Substitutions in a minibinder against ribosomal protein S17

The target is ribosomal protein S17 from Katanobacteria, a component of the small (30S) ribosomal subunit. The site lies mostly on its β-strands, where hydrophobic side chains sit among charged ones.

Target sequence: MSRKKLKGTIKRVSGKNTVGVEVVRVYHHPRYRKRILTSKVYLAHIEGADAVVGMHATIEESRPISKRKRWLVLELNGKPVGKLEKPPTVKKQVRKVSRRKKQ

Starting binder, a helical design of 83 residues: SELETRIFQQIVKTKNLIEEVLRKMDSGEASEEDLRRVIEARDMLKALEREYLEENEEPDEEIIELFEDMIMLLEDIIKDLQQ

Computed backbone of the complex, before any changes:
């Protein structure tokens, strides 16, 4: 089961573990044949990182964390956030950029 | 990535500029400075799009679509302001 992911920008920090992520879209209006700018703010849960307004965020749809919070922040400014995982997950990442050859 | 962070920061700045300029156009308050700001934003998005394409062999089509849609919206506004 794949979960929907959206990319946007931190618009506000609403609480210790809650952020609003603004996702911008431009739609072509089918009737008027013109472009319409729109955005939507998604309430997302964040753990293990401090967000600042203006940061780029990637969010993923999840089971409701609270009544209105159905998104998790996966990344801030391209860096993963969230709870640490056990080493087996890390071994998959050994193939990336050869940690030994970090340059 | 750092480039994607720069891209989305610029997209939000440009969204805010577009909303401001459209509001000014509706009230008859848009100025020559507003035209310069919109032209500059369009050029900045074009430059960022080139950089994104140069860095990525398989770029995210949704990001490219967002670039092109926003650039075209800015070009529409420029035409309206120049009349």
């Amino acid at each position: 089961m794949s979960r929907k992911k959206l990319k946007g920008t931190i618009k506000r920090v609403s609480g210790k573990n809650t952020v609003g992520v603004e996702v911008v879209r431009v739609y072509h209006h089918p009737r008027y044949r013109k472009r319409i700018l729109t955005s939507k703010v998604y309430l997302a849960h964040i753990e293990g990182a401090d967000a600042v307004v203006g940061m780029h965020a990637t969010i993923e749809e999840s089971r409701p964390i609270s009544k209105r919070k159905r998104w998790l922040v996966l990344e801030l400014n391209g860096k993963p956030v969230g709870k640490l995982e056990k080493p087996p997950t890390v071994k998959k990442q050994v193939r990336k950029v050869s940690r030994r050859k970090k340059q | 990535s750092e480039l994607e962070t720069r891209i989305f920061q610029q997209i939000v700045k440009t969204k805010n500029l577009i909303e401001e300029v459209l509001r000014k156009m509706d009230s008859g308050e848009a100025s020559e400075e507003d035209l310069r700001r919109v032209i500059e934003a369009r050029d900045m998005l074009k430059a960022l799009e080139r950089e994104y394409l140069e860095e990525n062999e398989e770029p995210d089509e949704e990001i490219i679509e967002l670039f092109e849609d926003m650039i075209m919206l800015l070009e529409d506004i420029i035409k309206d302001l120049q009349q």

Binder helix 1 runs past target K7, T9, E22, V24, L37, H56 and N77, while helix 3 meets target V26 and R35. All structures and outcomes here come from computational prediction, with nothing measured in the laboratory. Each mutant is made from, and compared with, the best design so far, called the template.

1. Binder I11 in helix 1 rests on target V24, and M72 in helix 3 on target R35. What does I11E/M72E do? Predicted affinity decreases, and no reliable binding pose emerges. A charge against hydrophobic V24 is a plausible cause, although the two substitutions are not separated here.

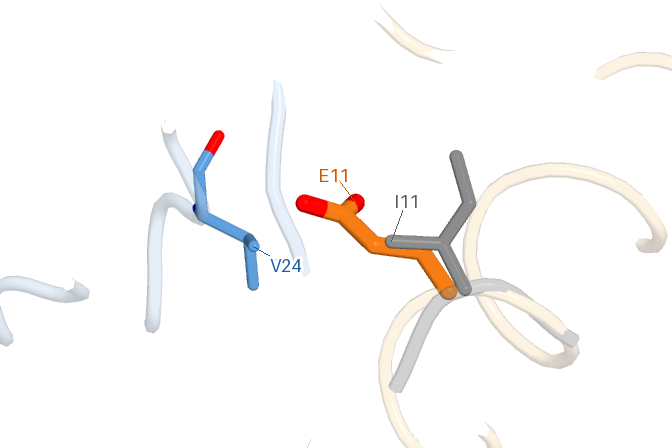
I11E near target V24, with the designs superimposed; in close-ups the old side chain is gray, the new one orange and target residues blue. Each close-up shows one of several predicted models, with close polar atoms joined by dashes; the text goes by what most predictions agree on, which may be fewer bonds.

2. What follows from E4Q/L66F, given that binder E4 in helix 1 forms a salt bridge with target K7, and L66 in helix 3 grazes target V24 and V26? The pair decreases predicted affinity. The binder's placement becomes uncertain. Glutamine cannot keep the charge pairing and phenylalanine may crowd the valines, so either could be responsible.

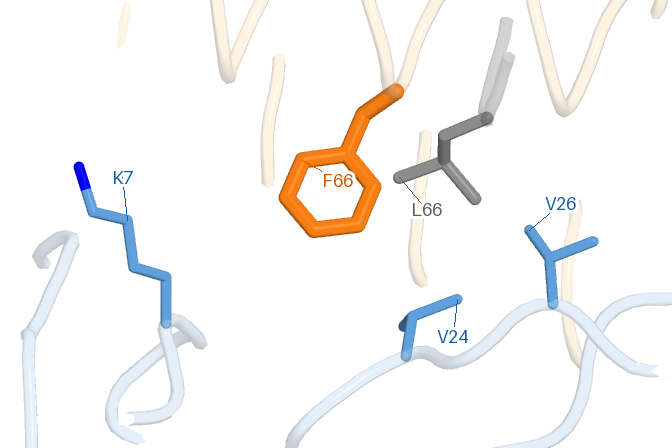
L66F with target K7, V24 and V26.

3. Binder F67 in helix 3 has no lasting contact with the target. How does F67L fare? Predicted affinity increases, and this mutant becomes the template. Leucine does not engage the target either, so contacts do not explain the gain. Perhaps the smaller side chain adjusts how the helices fit together.

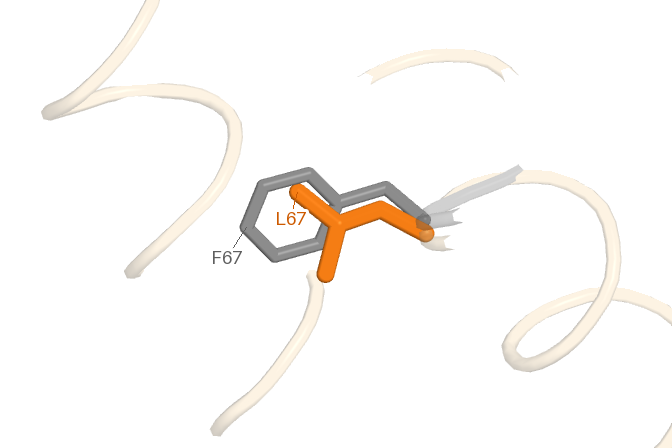
F67L with the designs superimposed and no target residue close enough to draw.

4. Binder E19 in helix 1 only brushes target L37. What happens with E19W? Predicted affinity is essentially unchanged, and the template stays. Tryptophan lies against target L37 and T38 and hydrogen-bonds to the L37 backbone, so added contacts need not make a better design.

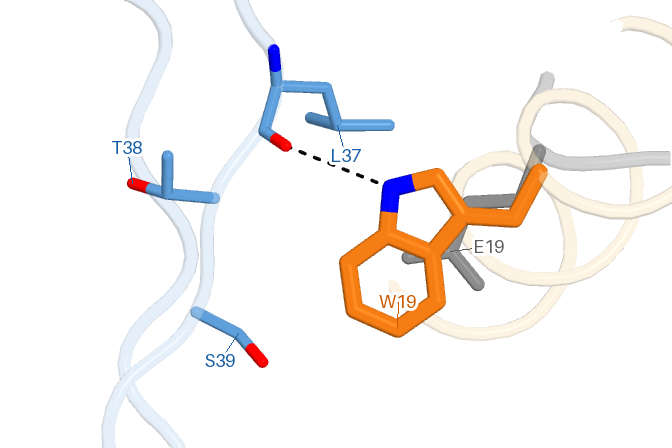
E19W with target L37, T38 and S39.

5. What is the effect of D76Q, at a helix 3 aspartate that forms a salt bridge with target R35? It decreases predicted affinity. Glutamine makes no persistent contact, and binder F8 loses its packing against target G8. Binder D69 now pairs with R35, but apparently cannot make up for the missing charge at position 76.

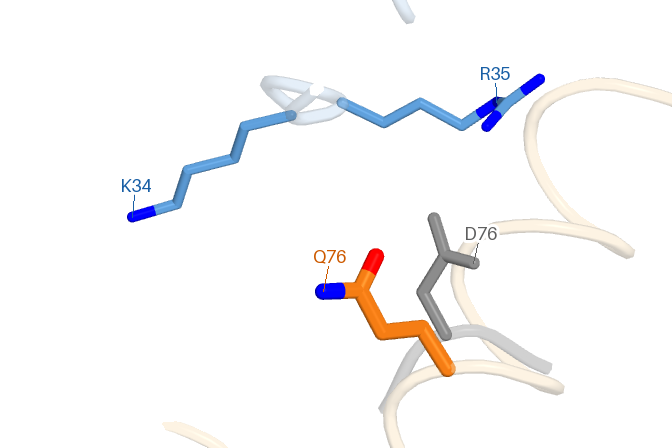
D76Q with target K34 and R35.

6. Binder E54 in helix 2 is off the interface, while L66 lightly touches target V24, R25 and V26. What comes of E54S/L66A? Predicted affinity decreases sharply, and the complex has no dependable pose. Leucine may fill more useful space than its light contacts suggest, though a contribution from E54S cannot be excluded.

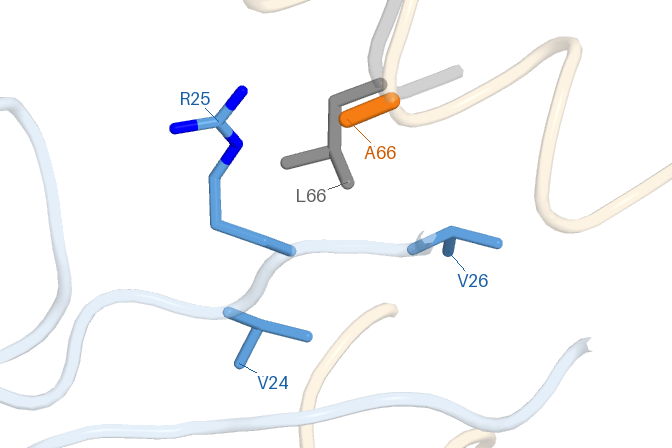
L66A with target V24, R25 and V26.

7. Binder M72 and L73, neighbors in helix 3, both lie against target R35. How does the design respond to M72E/L73A? There is a large decrease in predicted affinity, with no clear docking arrangement. Glutamate could in principle pair with arginine, but the loss of nonpolar packing along R35 may matter more. This mutant alone cannot apportion the loss.

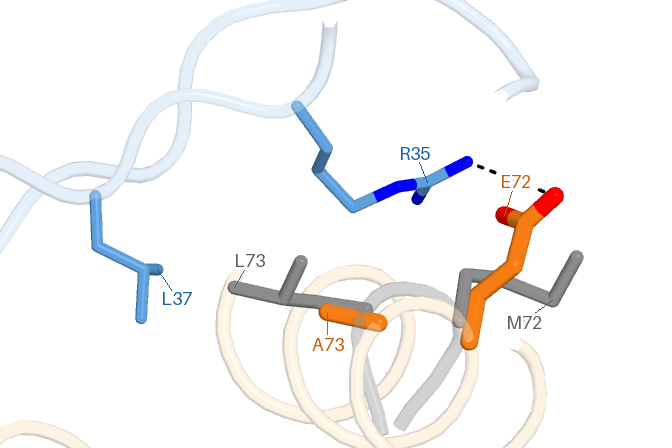
M72E/L73A with target R35 and L37.

8. Binder D69 in helix 3 sits against target V26. What does D69V bring? Predicted affinity decreases greatly, and the binder cannot be placed with confidence. Valine looks like a match for V26, but aspartate may suit the positive surroundings near target R35, and a β-branched side chain is less favorable in a helix.

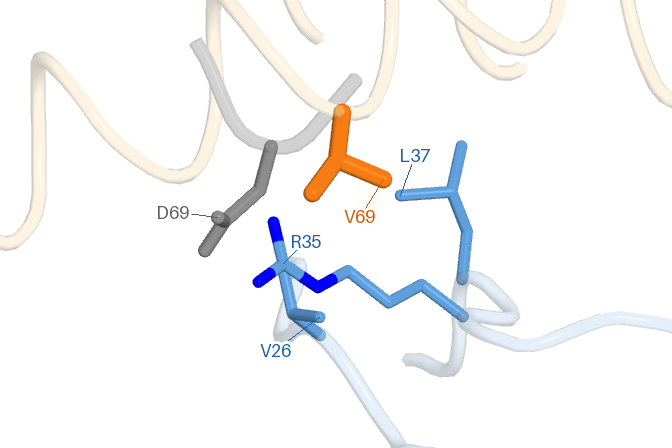
D69V with target V26, R35 and L37.

9. What about T5V/E65Q, where binder T5 in helix 1 touches target H56 and N77, and E65 in helix 3 has no regular partner? Predicted affinity increases, and both substitutions enter the template. V5 keeps the same neighbors, Q65 stays off the target, and binder K15 gains contact with target S39. Exchanging a hydroxyl for a methyl may improve packing at H56, but neither substitution is tested alone.

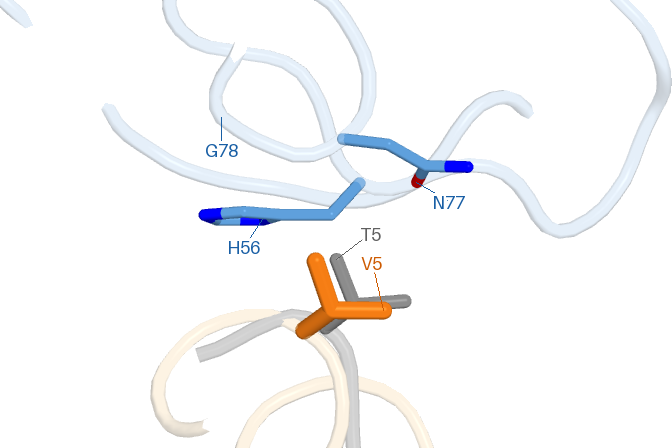
T5V with target H56, N77 and G78.

10. Binder L22 in helix 1 makes no sustained contact with the target. Where does L22Q lead? It increases predicted affinity and is carried forward in the template. Glutamine also has no target partner, and the contact between binder K15 and target S39 disappears. The contacts leave this improvement unexplained.

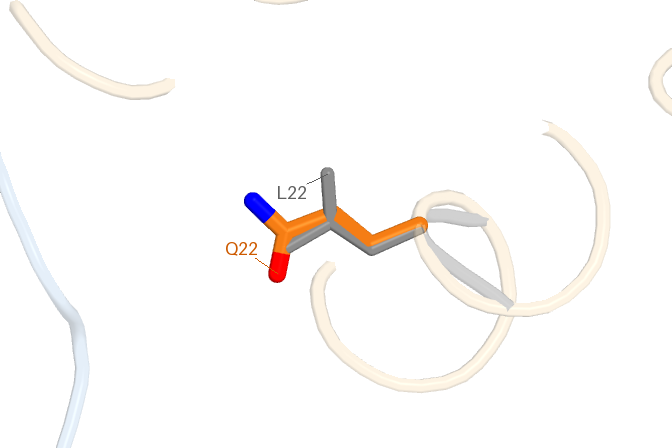
L22Q with the designs superimposed and no target residue within drawing range.

11. E33R reverses a charge in helix 2, at a binder residue with no stable target contact. What results? Predicted affinity decreases steeply, and no trustworthy pose remains. No direct contact accounts for this. The target is rich in lysine and arginine, so weaker long-range attraction is possible, as is a disturbance within the binder.

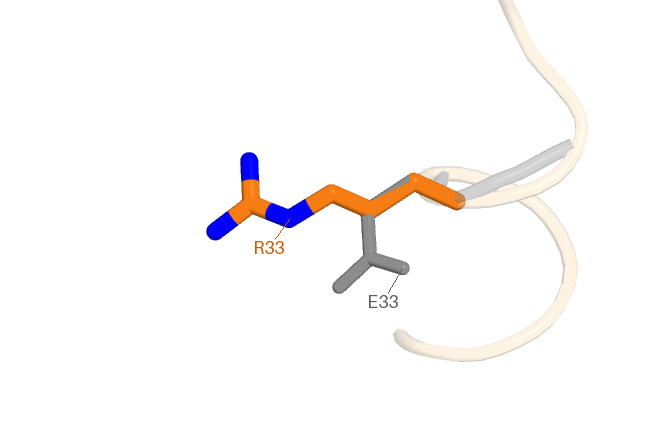
E33R with the designs superimposed and no target residue near enough to show.

12. Binder V5 lies against target H56 and N77. What does V5E do there? It greatly decreases predicted affinity. The pose shifts, glutamate retains only N77, and binder E4 loses a hydrogen bond to H56. Since threonine and valine both fit, this spot seems to prefer a compact, uncharged side chain.

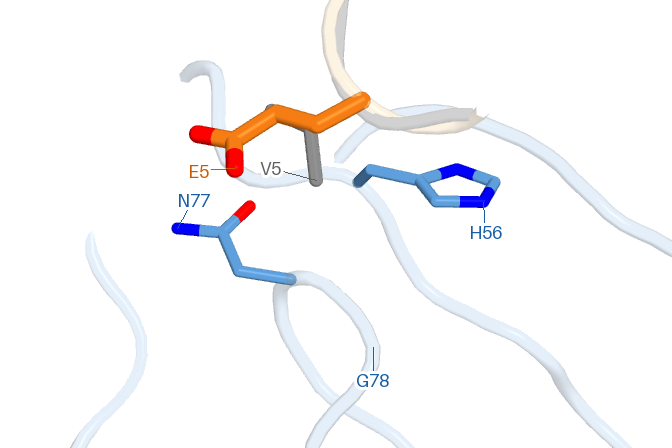
V5E with target H56, N77 and G78.

13. What happens when M72A shortens the binder methionine that leans on target R35? Predicted affinity holds about level, and the template keeps methionine. Alanine still reaches R35, which suggests that the longer side chain adds little.

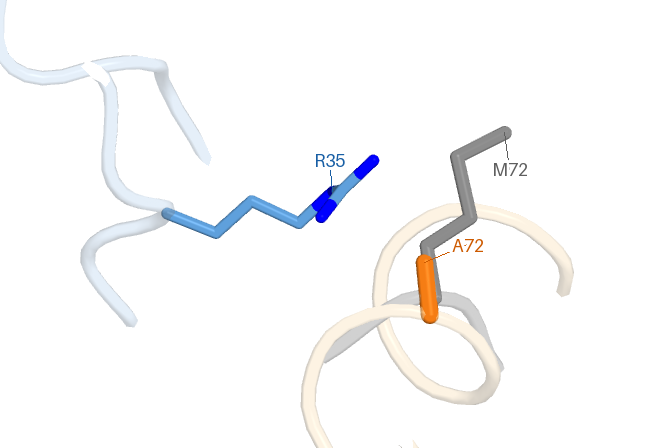
M72A with target R35.

14. Binder E19 still just grazes target L37, and E57, in a binder loop, has no consistent target contact. How does E19W/E57P compare with the template? Predicted affinity hardly moves, so neither substitution is kept. W19 again meets target L37 and T38 and bonds to the L37 backbone, while P57 stays clear. Binder V5 loses target H56 and binder K15 loses target V24, which may offset the additions.

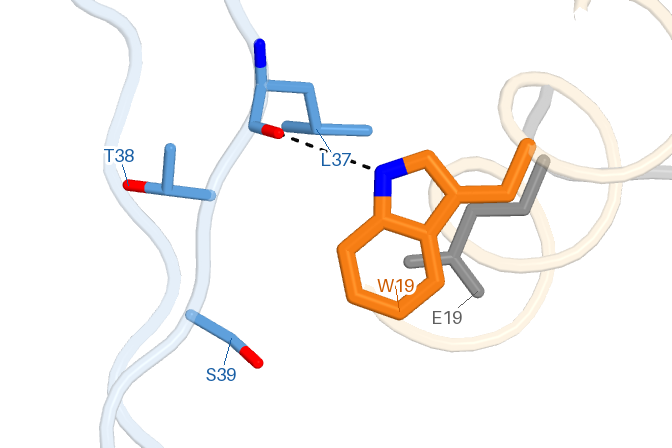
E19W beside target L37, T38 and S39.

15. E19W/E75D alters the same light contact with target L37, along with a helix 3 glutamate outside the interface. What is the result? No appreciable change in predicted affinity follows, and the template stands. W19 repeats its packing and hydrogen bond, and D75 finds no partner. Binder M70 gains target L37 while binder K15 loses target V24, possibly an even trade.

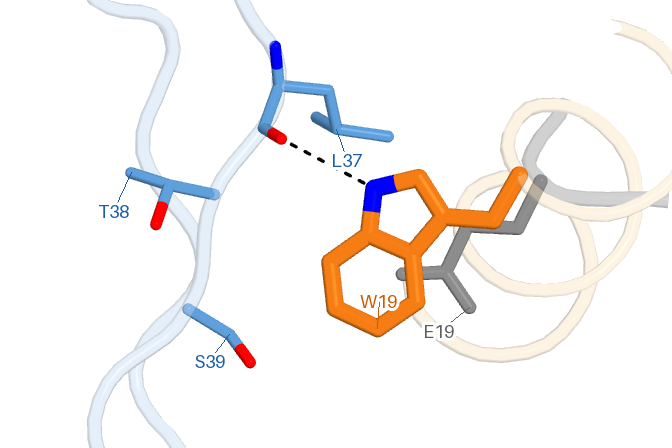
E19W shown with target L37, T38 and S39.

16. Binder L73 presses against target R35. What does L73A do by itself? Predicted affinity decreases sharply. Alanine only skims target R35 and L37, and binder K15 loses both its packing on target E22 and its closeness to target K11. Leucine's bulk probably helps seat the whole binder, and its removal could be enough to explain mutant 7.

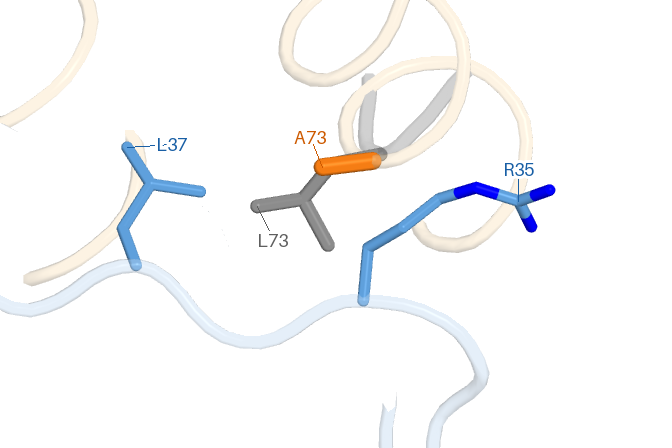
L73A with target R35 and L37.

17. What of E54R/M72A, which changes binder E54, away from the target, and M72, against target R35? Predicted affinity stays about the same, as does the choice of template. R54 makes no lasting contact, A72 still touches R35, and binder K15 picks up target S39. A charge reversal is tolerated here, so net charge alone is unlikely to explain the effect of E33R.

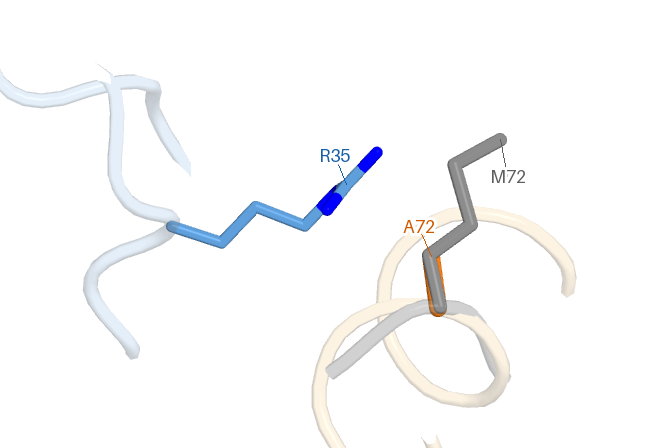
M72A beside target R35.

18. With binder E19 in only glancing contact with target L37, how does E19W alone behave on the present template? It leaves predicted affinity much as it was and is not adopted. Tryptophan covers target L37 and T38 and makes its backbone hydrogen bond, while binder M70 gains L37 and binder K15 loses target V24. The ring appears to rearrange contacts without a net benefit.

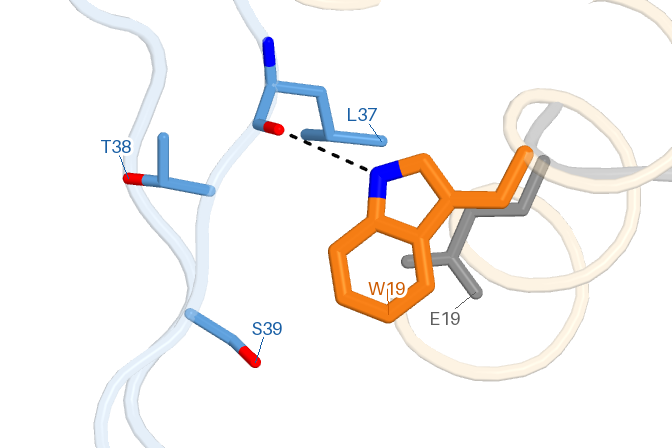
E19W alongside target L37, T38 and S39.

19. Binder E75 has no regular target partner. What does E75D do alone? Predicted affinity is practically unchanged, and the template is retained. Aspartate also stays off the target and keeps the charge, which probably explains why the shorter side chain is tolerated.

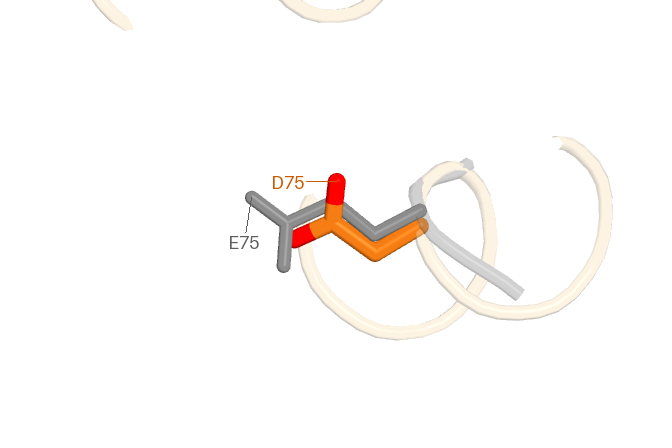
E75D, with no target residue close enough to draw.

The best design is mutant 10, which carries T5V/L22Q/E65Q/F67L. Its predicted affinity is far higher than that of the starting binder, and its interface is modelled with confidence.

Final sequence: SELEVRIFQQIVKTKNLIEEVQRKMDSGEASEEDLRRVIEARDMLKALEREYLEENEEPDEEIIQLLEDMIMLLEDIIKDLQQ

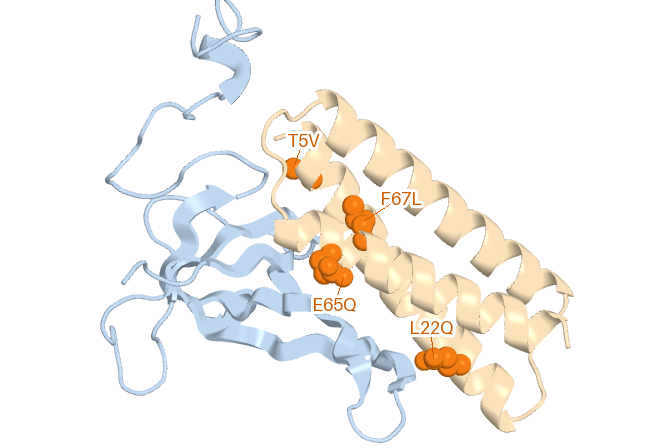
The whole final complex, with the target pale blue, the binder pale orange and side chains that differ from the start as orange spheres.

Against this target, the predictions favor nonpolar packing from two helices, flanked by salt bridges. In helix 1, compact, uncharged V5 meets target H56 and N77, and aromatic F8 covers target K7, G8 and H56. Binder I11, V12 and I18 rest on target V24, T9 and L37, respectively. Binder E4 and the loop residue D60 pair with target K7, and binder K15 with target E22. Of these binder positions only 5 is varied alone, so the other preferences rest mainly on the modelled structure.

In helix 3, the predictions favor aspartate at 69 beside target V26, a bulky leucine at 73 against target R35, and a negative charge at 76 to pair with that arginine. Leucine at 66, on target V24, probably matters too, whereas position 72 accepts alanine. The changes they disfavor are glutamate at 5, valine at 69, alanine at 73 and glutamine at 76, while tryptophan at 19 adds contacts without a predicted gain. Positions off the interface also count, since L22Q and F67L increase predicted affinity and E33R sharply decreases it.